Nanobody changes against an anti-anti-sigma regulatory factor

An arginine stood at one end of a helical patch on the target, an anti-anti-sigma regulatory factor from Rhizorhapis. Beyond it ran a stretch of leucines, alanines and small polar residues, bordered by other charged side chains. The binder was a nanobody of 121 residues, numbered here sequentially rather than by an antibody scheme. Every structure and binding effect described below was predicted by computation, not measured.

Target sequence: MKTINLPDVIDRTVATGLALELSDALGGNDGLIINAAKVRQIGQCGLQLLVSAALTSVRREQSFAIAEPSDAFAGAVRIAGLQRHLSGHAVQAL

Starting nanobody: DVQLQESGGGSVQAGGSLTLSCTASGLVDDIYIMGWYRQAPGKERELIATIDDDGEILYKDSVQGRFIITRDNTGDNTKSTVTLQMNRLKPEDTAVYYCNTLDLDTLEATWGQGTRVTVSS

A model of the two together, with the target as the first chain:
């Protein structure tokens, strides 16, 4: 199980590094947890990367979850209409 | 399947210039970020420059103004070439430089084999 802790602001500059980190975590075949507790802002680029990770996890039969979503993160997901992709159960870090 | 062909590199004295080239083939329908990373002996691999499909560029601060990344799509949507022009090279730029593609739809990354750059003082 791999955990990625999102930073407070996820803009286009941060998104490149996030994409590489997600790609590496998905290659591990251990399942993926995205901790969104610190997120204050997340843009469309960041949301699309998380959707890509969720869909790829489904294709690979790996678990994927959003943990501890901040109010800002949950609001961004709702405004973008992405709850079906990014509404997992909350999972405490092991 | 994405394949990368890297070229360029070699040895140069400080203040000199080198050009690295990377051609990615096997690209299909997706949005890609291409870029260059480097790894110096005993250091972790670090991002140098990236360019996305919209032409947006990111540089590591220490190379800003000295390195220029460009991307040339040949009109064939299965190939893309990225060039890194490295000017005013310093000994601290000595490293193995890796080309990278990242498919943003699948999050699959492809890495080149690496190109050695040596800058002598």
């Amino acid at each position: 199980m791999k955990t990625i802790n999102l930073p407070d602001v996820i803009d286009r500059t941060v998104a490149t590094g996030l994409a590489l980190e997600l790609s590496d975590a998905l290659g591990g075949n251990d399942g993926l947890i995205i901790n969104a507790a610190k997120v204050r802002q997340i843009g469309q680029c960041g949301l699309q990367l998380l959707v890509s990770a969720a869909l790829t996890s489904v294709r690979r039969e790996q678990s994927f979850a959003i943990a501890e979503p901040s109010d800002a993160f949950a609001g961004a997901v709702r405004i973008a209409g992405l709850q079906r992709h990014l509404s997992g159960h909350a999972v405490q870090a092991l | 399947d994405v394949q990368l062909q890297e070229s360029g590199g070699g040895s140069v004295q400080a203040g000199g210039s080198l050009t690295l080239s990377c051609t990615a083939s096997g690209l299909v329908d997706d949005i890609y970020i291409m870029g260059w990373y480097r790894q110096a002996p005993g250091k972790e691999r670090e991002l140098i420059a990236t360019i996305d499909d919209d032409g947006e560029i990111l540089y590591k601060d220490s190379v800003q103004g000295r390195f220029i990344i460009t991307r040339d799509n040949t009109g064939d949507n299965t190939k893309s070439t990225v060039t890194l022009q490295m000017n005013r090279l310093k000994p601290e730029d000595t490293a193995v430089y890796y080309c990278n593609t990242l498919d943003l739809d699948t999050l699959e990354a492809t890495w080149g084999q690496g190109t050695r750059v040596t800058v002598s003082s």

At the start, the nanobody's CDR2 met the target's Arg12 and Thr13, CDR1 touched Thr16, and framework Tyr37 lay against the target's Leu20. CDR3 reached from the target's Ala19 across to Arg60. Each mutant carried one change and was compared with the baseline, the best design up to that point.

1. The nanobody's Leu102, in CDR3, lay against the target's Ala19 and Leu20 and was changed to Trp. Predicted binding was reduced, and the change was dropped. The model could not place this mutant with confidence, so its contacts were unknown. The indole may have been too bulky for a close fit against the helix.

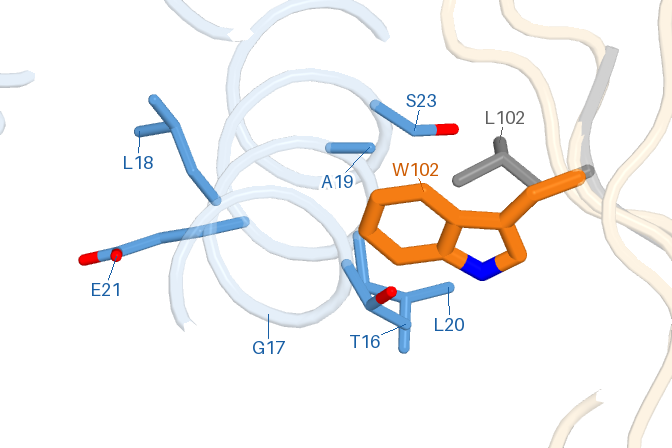
Leu102 to Trp, laid onto the baseline pose near the target's Ala19 and Leu20, with the old side chain gray, the new one orange and target residues blue. The close-ups each come from a single predicted structure, whose polar contacts are dashed; the discussion ignores those that don't recur across predictions.

2. Further along CDR3, Leu107 was changed to Arg. The leucine had nestled among the target's Ala19, Leu22, Ser23, Leu26, Ser52 and Ala53, with a backbone hydrogen bond to Ser23. The mutant was less likely to bind, by the model, and was set aside. No reliable pose emerged, but burying a charge in this largely nonpolar pocket would probably have been costly.

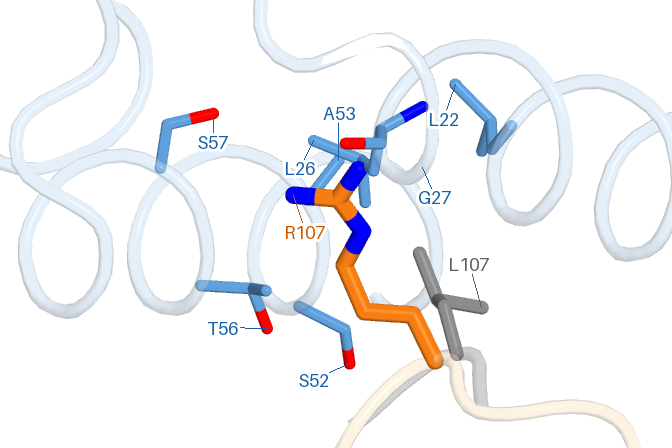
Leu107 to Arg, laid onto the baseline pose near the target's Leu22, Leu26, Ser52 and Ala53.

3. From that same pocket, the nanobody's Leu107 was changed to Tyr. Predicted binding was essentially unchanged, and leucine stayed. The tyrosine touched the same target residues and hydrogen-bonded to the backbone of the target's Leu49, while its own backbone bonded to Arg60 instead of Ser23. The pocket apparently had room for a neutral ring but gave no net reward for it.

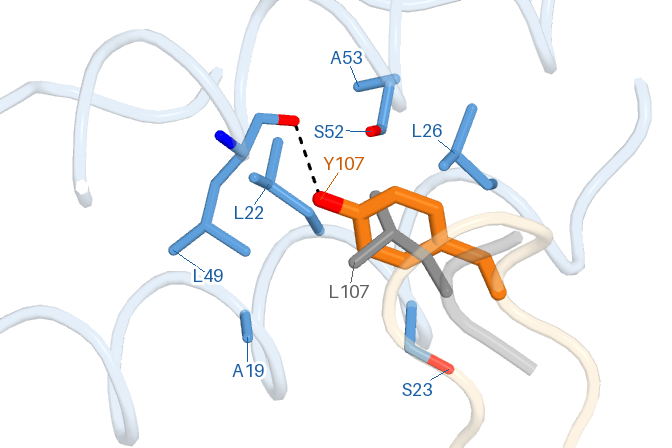
Leu107 to Tyr, with the target's Leu22, Ser23, Leu26, Leu49 and Ala53.

4. Glu108 of CDR3, which formed a salt bridge with the target's Arg60, was changed to Lys. Predicted binding was weaker, so the glutamate was retained. The model gave no dependable arrangement for the complex. Reversing the charge presumably replaced an attraction with repulsion near the target's Arg59 and Arg60.

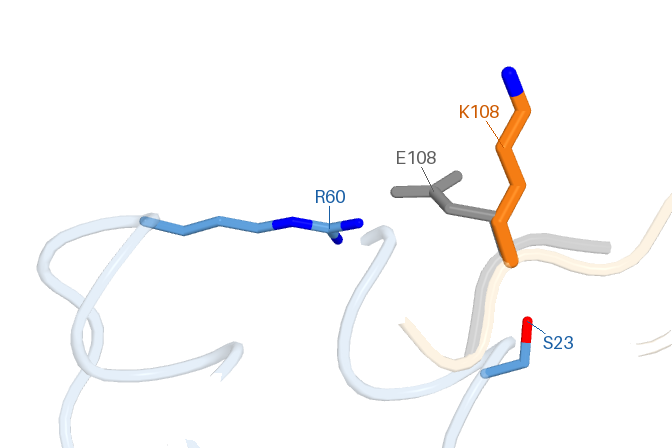
Glu108 to Lys, with the target's Ser23 and Arg60.

5. Next door in CDR3, Ala109 only grazed the target's Ser23 and was changed to Lys. Predicted binding was greatly improved, and this mutant became the baseline. The lysine formed a salt bridge with the target's Asp24. Its long, positively charged side chain seemed to take up a partner that the alanine could not use.

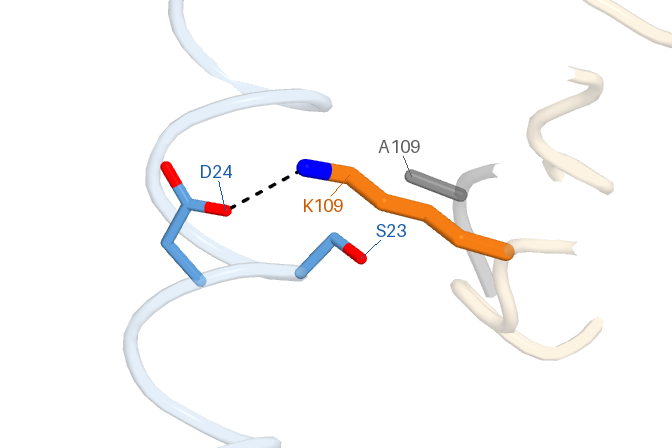
Ala109 to Lys, with the target's Ser23 and Asp24.

6. In CDR2, Asp54 made a salt bridge with the target's Arg12 and was changed to Glu. Predicted binding stayed about level, and the change was not adopted. The glutamate kept the bridge, probably because both long side chains could flex enough to absorb an extra methylene.

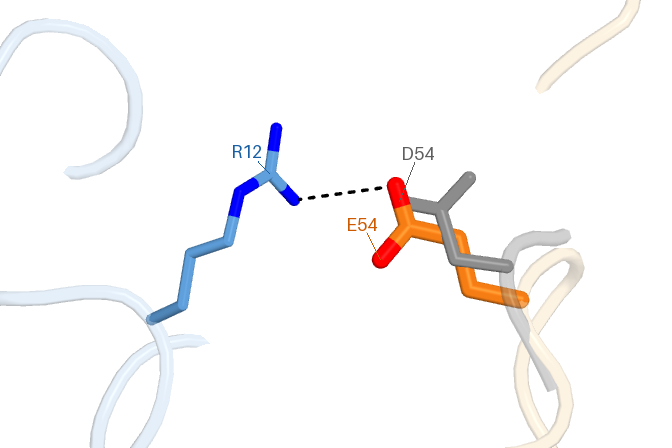
Asp54 to Glu, with the target's Arg12.

7. Ile33 of CDR1, resting on the target's Thr16, was changed to Leu. Predicted binding was stronger, and Leu33 joined Lys109 in the baseline. The leucine reached the target's Leu20 as well as Thr16. The nanobody's Tyr32 now settled against the target's Ala19 and Leu49, and its Asp53 paired with Arg12, although its Leu107 lost touch with Ala19. Moving the branch point outward along the side chain may have let CDR1 sit more snugly on the helix.

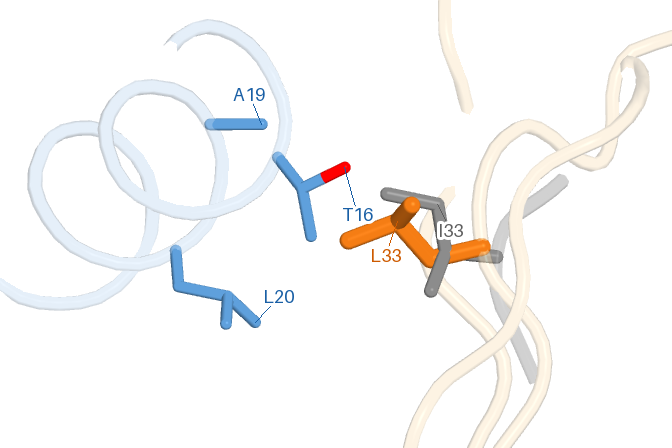
Ile33 to Leu, with the target's Thr16, Ala19 and Leu20.

8. The nanobody's Asp54, which now lay against the target's Arg12 as well as pairing with its charge, was changed to Asn. Predicted binding was about the same, and aspartate remained. The asparagine stayed against Arg12 without a salt bridge, and the nanobody's Glu108 gained packing with the target's Arg60. The charge at position 54 looked dispensable, perhaps because Asp52 and Asp53 of the same loop also served Arg12.

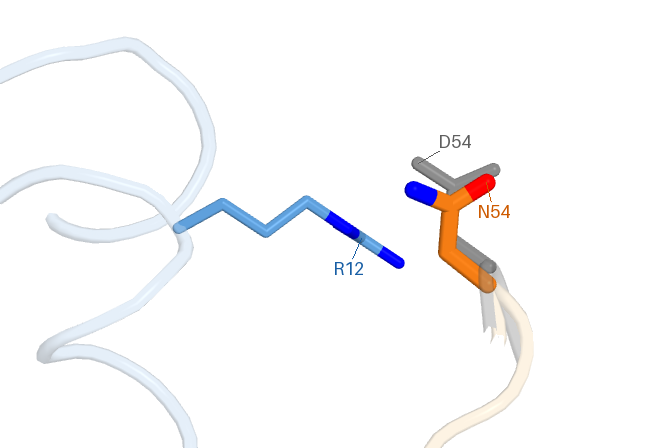
Asp54 to Asn, with the target's Arg12.

9. Leu107 of CDR3, then touching the target's Leu22, Ser23, Leu26, Ser52 and Ala53, was changed to Val. The mutant was about as likely to bind, by the model, and was not kept. The valine gave up Leu26, picked up Ala19 and preserved the backbone bond to Ser23. In the same loop, Leu104 met the target's Leu49, the Asp105 backbone bonded to the target's Ser52, and Glu108 touched the target's Thr56. These adjustments may have made up for the shorter side chain.

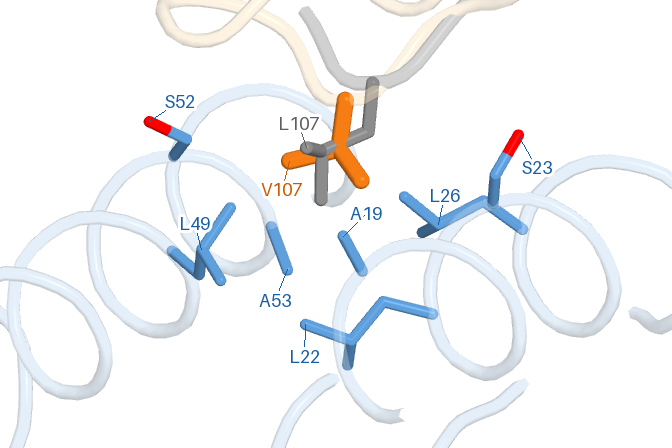
Leu107 to Val, with the target's Ala19, Leu22, Ser23, Leu26 and Ala53.

10. Asp52 of CDR2, another salt-bridge partner of the target's Arg12, was changed to Ile. Predicted binding was sharply reduced, and the mutant was discarded. The isoleucine pressed on the target's Thr16, while the nanobody's Leu33 lost its contact there. The nanobody's Asp53 also lost its bridge to Arg12, though its Glu56 gained a hydrogen bond to the target's Thr13. The bulky, branched side chain may have crowded Leu33 aside while offering the arginine nothing.

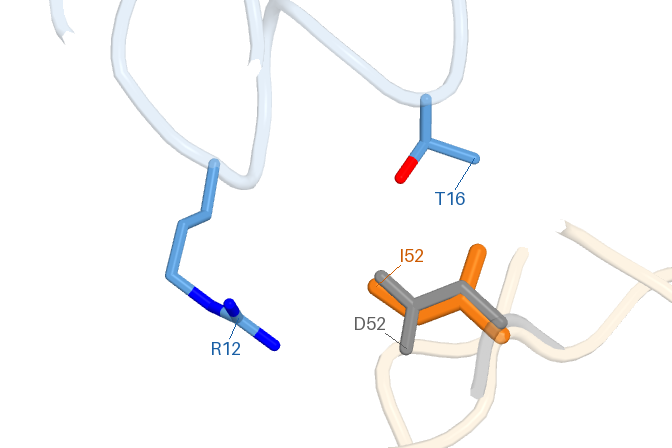
Asp52 to Ile, with the target's Arg12 and Thr16.

11. The nanobody's Asp54, still lying against and paired with the target's Arg12, was changed to Pro. Predicted binding was weaker, and the baseline stood. The proline touched Arg12, but the salt bridges from both position 54 and neighboring Asp53 were gone, while the nanobody's Glu108 gained packing with the target's Arg60. Since neutral asparagine had been tolerated, the likelier cause was proline's constraint on the CDR2 backbone.

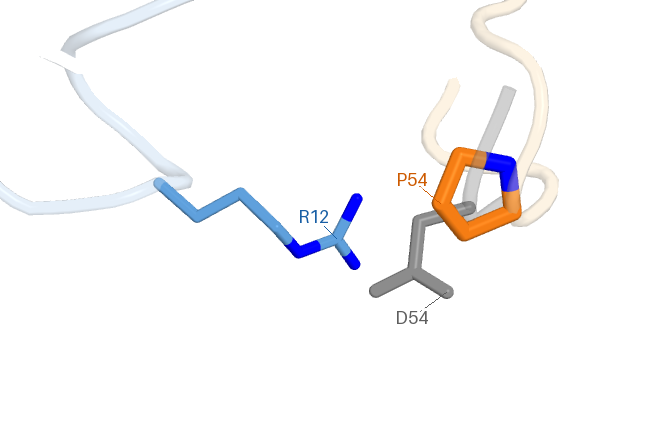
Asp54 to Pro, with the target's Arg12.

12. The same Asp54, beside the target's Arg12, was changed to Gln. Predicted binding was practically unchanged, so aspartate stayed. The glutamine lay against Arg12 with no salt bridge, and the backbone of the nanobody's Asp105 bonded to the target's Ser52. As with asparagine, a neutral polar side chain appeared sufficient here.

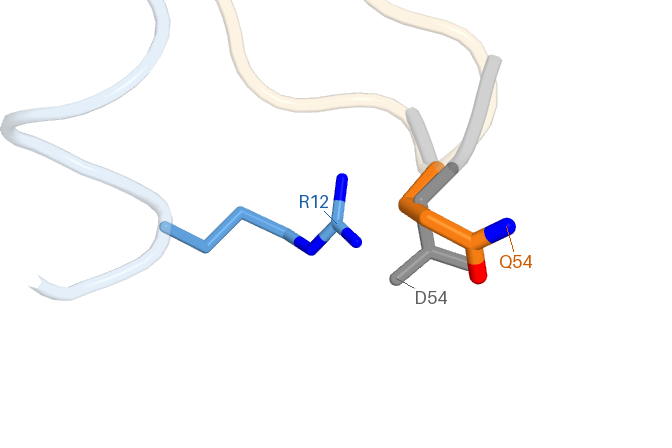
Asp54 to Gln, with the target's Arg12.

13. The nanobody's Asp52, salt-bridged to the target's Arg12, was changed to Ala. Predicted binding was improved, and Ala52 was carried forward with Leu33 and Lys109. The alanine merely brushed the target's Thr16. Within CDR2, Asp53 lost its bridge to Arg12 and Asp54 lost its packing there, but Glu56 took up a salt bridge with Arg12 and a hydrogen bond with the target's Thr13. A small side chain probably let the loop resettle without displacing Leu33, which suggested that isoleucine's problem had been bulk more than lost charge.

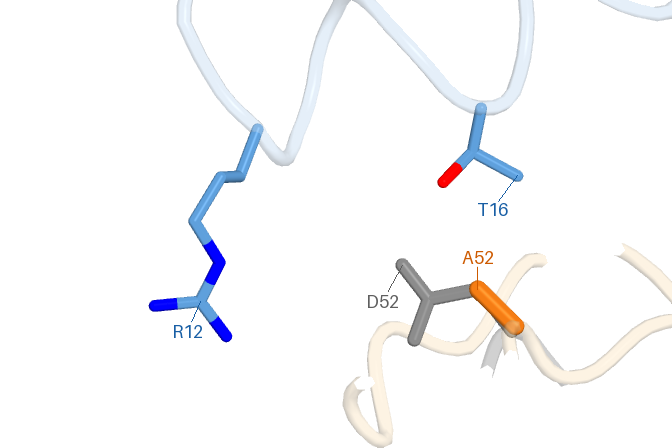
Asp52 to Ala, with the target's Arg12 and Thr16.

14. Lys109 of CDR3, paired with the target's Asp24, was changed to Val. By the model, this mutant was much less likely to bind, and lysine was retained. The valine made only glancing contact with the target's Ser23, much as the original alanine had. That both short nonpolar residues fell well behind lysine pointed to the salt bridge as the source of its advantage.

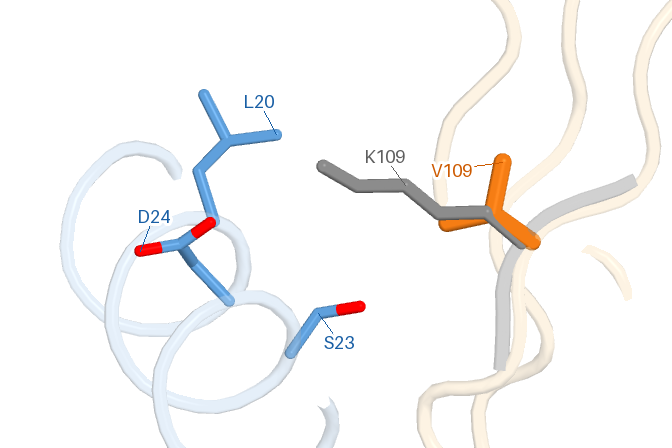
Lys109 to Val, with the target's Leu20, Ser23 and Asp24.

15. With Ala52 now in the nanobody, Asp54 was again changed to Pro, starting from its salt bridge with the target's Arg12. Predicted binding was far weaker, and the change was rejected. The proline hardly reached Arg12. The nanobody's Tyr32 left the target's Ala19 and Leu49, and its Leu104 left Gln48, although its Leu102 gained the target's Ser23 and its Asp105 made a backbone bond to the target's Ser52. A stiffened CDR2 may have shifted the whole interface, perhaps more readily with fewer acidic residues holding Arg12.

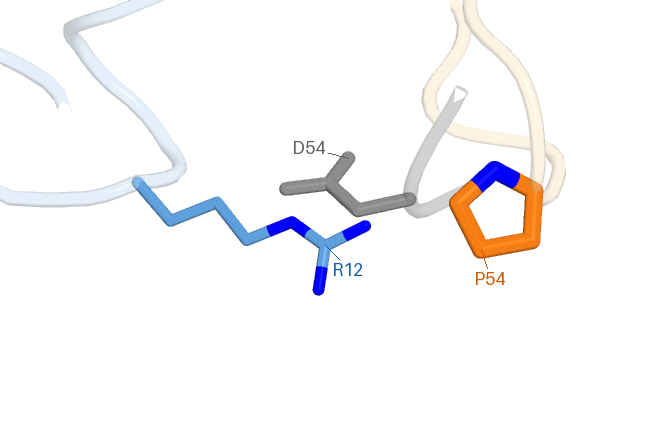
Asp54 to Pro in the Ala52 background, with the target's Arg12.

16. Val28 of CDR1 had no consistent contact with the target and was changed to Ile. Predicted binding was much the same, and valine stayed. The isoleucine also remained clear of the target, so its extra carbon presumably had nothing to engage.

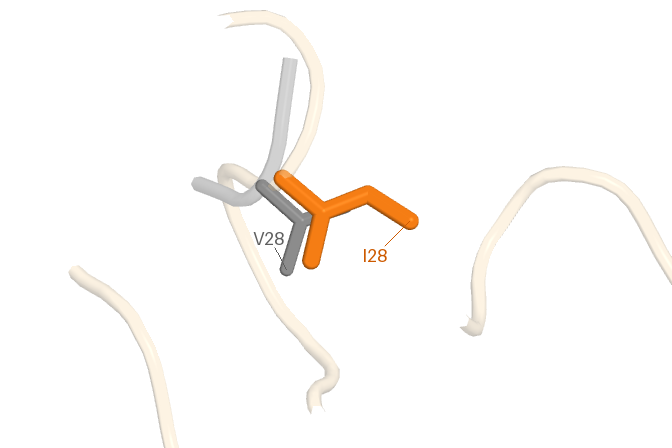
Val28 to Ile, with no target residue close enough to be drawn.

17. The nanobody's Leu107, seated among the target's Leu22, Ser23, Leu26, Ser52 and Ala53, was changed to Ile. Predicted binding was reduced, and leucine was kept. The isoleucine traded Ala53 for Leu49 and held the backbone bond to Ser23, while the nanobody's Asp105 gained one to the target's Ser52. In CDR2, Glu56 gained packing on the target's Thr13 but lost its bridge to Arg12. That distant loss may have mattered, but the pocket contacts did not explain the result, since similarly branched valine had been tolerated on an earlier baseline.

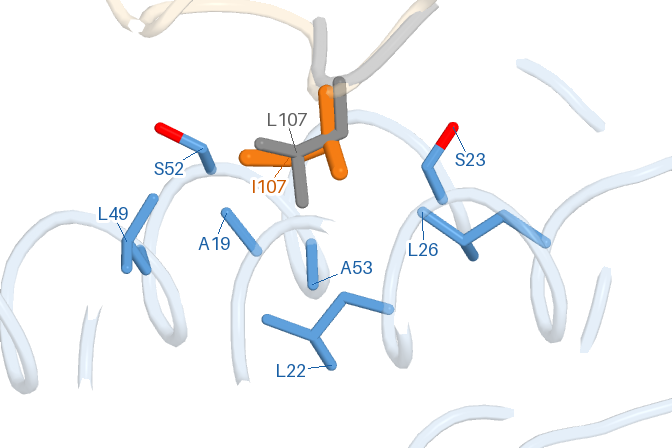
Leu107 to Ile, with the target's Leu22, Ser23, Leu26, Leu49 and Ala53.

18. Ile57 of CDR2, which made no lasting contact with the target, was changed to Thr. Predicted binding was effectively unchanged, and the change was not taken up. The threonine found no steady partner on the target either, which probably explained why its polarity mattered so little.

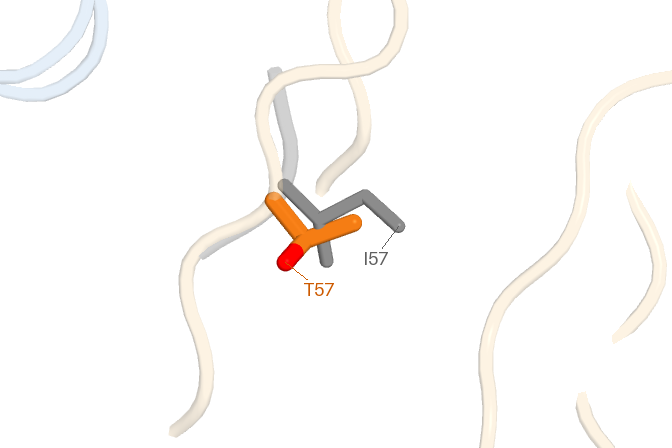
Ile57 to Thr, with no target residue near enough to be shown.

The best design overall was mutant 13, which combined Ile33 to Leu, Asp52 to Ala and Ala109 to Lys. Its predicted binding was far stronger than that of the starting nanobody, and its interface was modelled with confidence.

Final nanobody: DVQLQESGGGSVQAGGSLTLSCTASGLVDDIYLMGWYRQAPGKERELIATIADDGEILYKDSVQGRFIITRDNTGDNTKSTVTLQMNRLKPEDTAVYYCNTLDLDTLEKTWGQGTRVTVSS

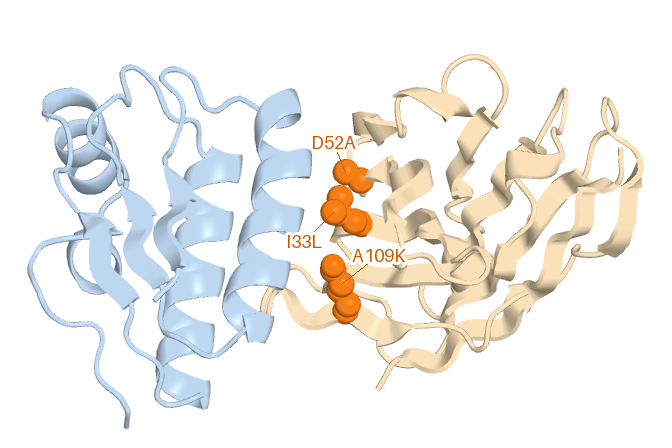
The whole final complex, with the target pale blue, the nanobody pale orange and the side chains that differ from the start as orange spheres.

Against this target, the predictions favored a nonpolar center flanked by matched charges. In the center, the nanobody's Leu33 and Leu102 covered the target's Thr16, Ala19 and Leu20, and its Tyr32 lay on the target's Ala19, Cys45 and Leu49. The nanobody's Leu107 filled the pocket by the target's Leu22, Leu26 and Ala53, where tyrosine and valine were also tolerated. The backbones of its Leu104 and Thr106 bonded to the target's Ser52 and Thr56.

At the edges, the predictions favored lysine at nanobody position 109 for the target's Asp24, and glutamate at 108 for Arg59 and Arg60. The target's Arg12 was held by the nanobody's Asp54 and Glu56, with a small residue preferred at 52; position 54 had also accepted glutamate or a neutral amide while Asp52 was present. The nanobody changes to avoid, by the model, were isoleucine at 52, proline at 54, tryptophan at 102, arginine or isoleucine at 107, lysine at 108, and a short nonpolar side chain at 109.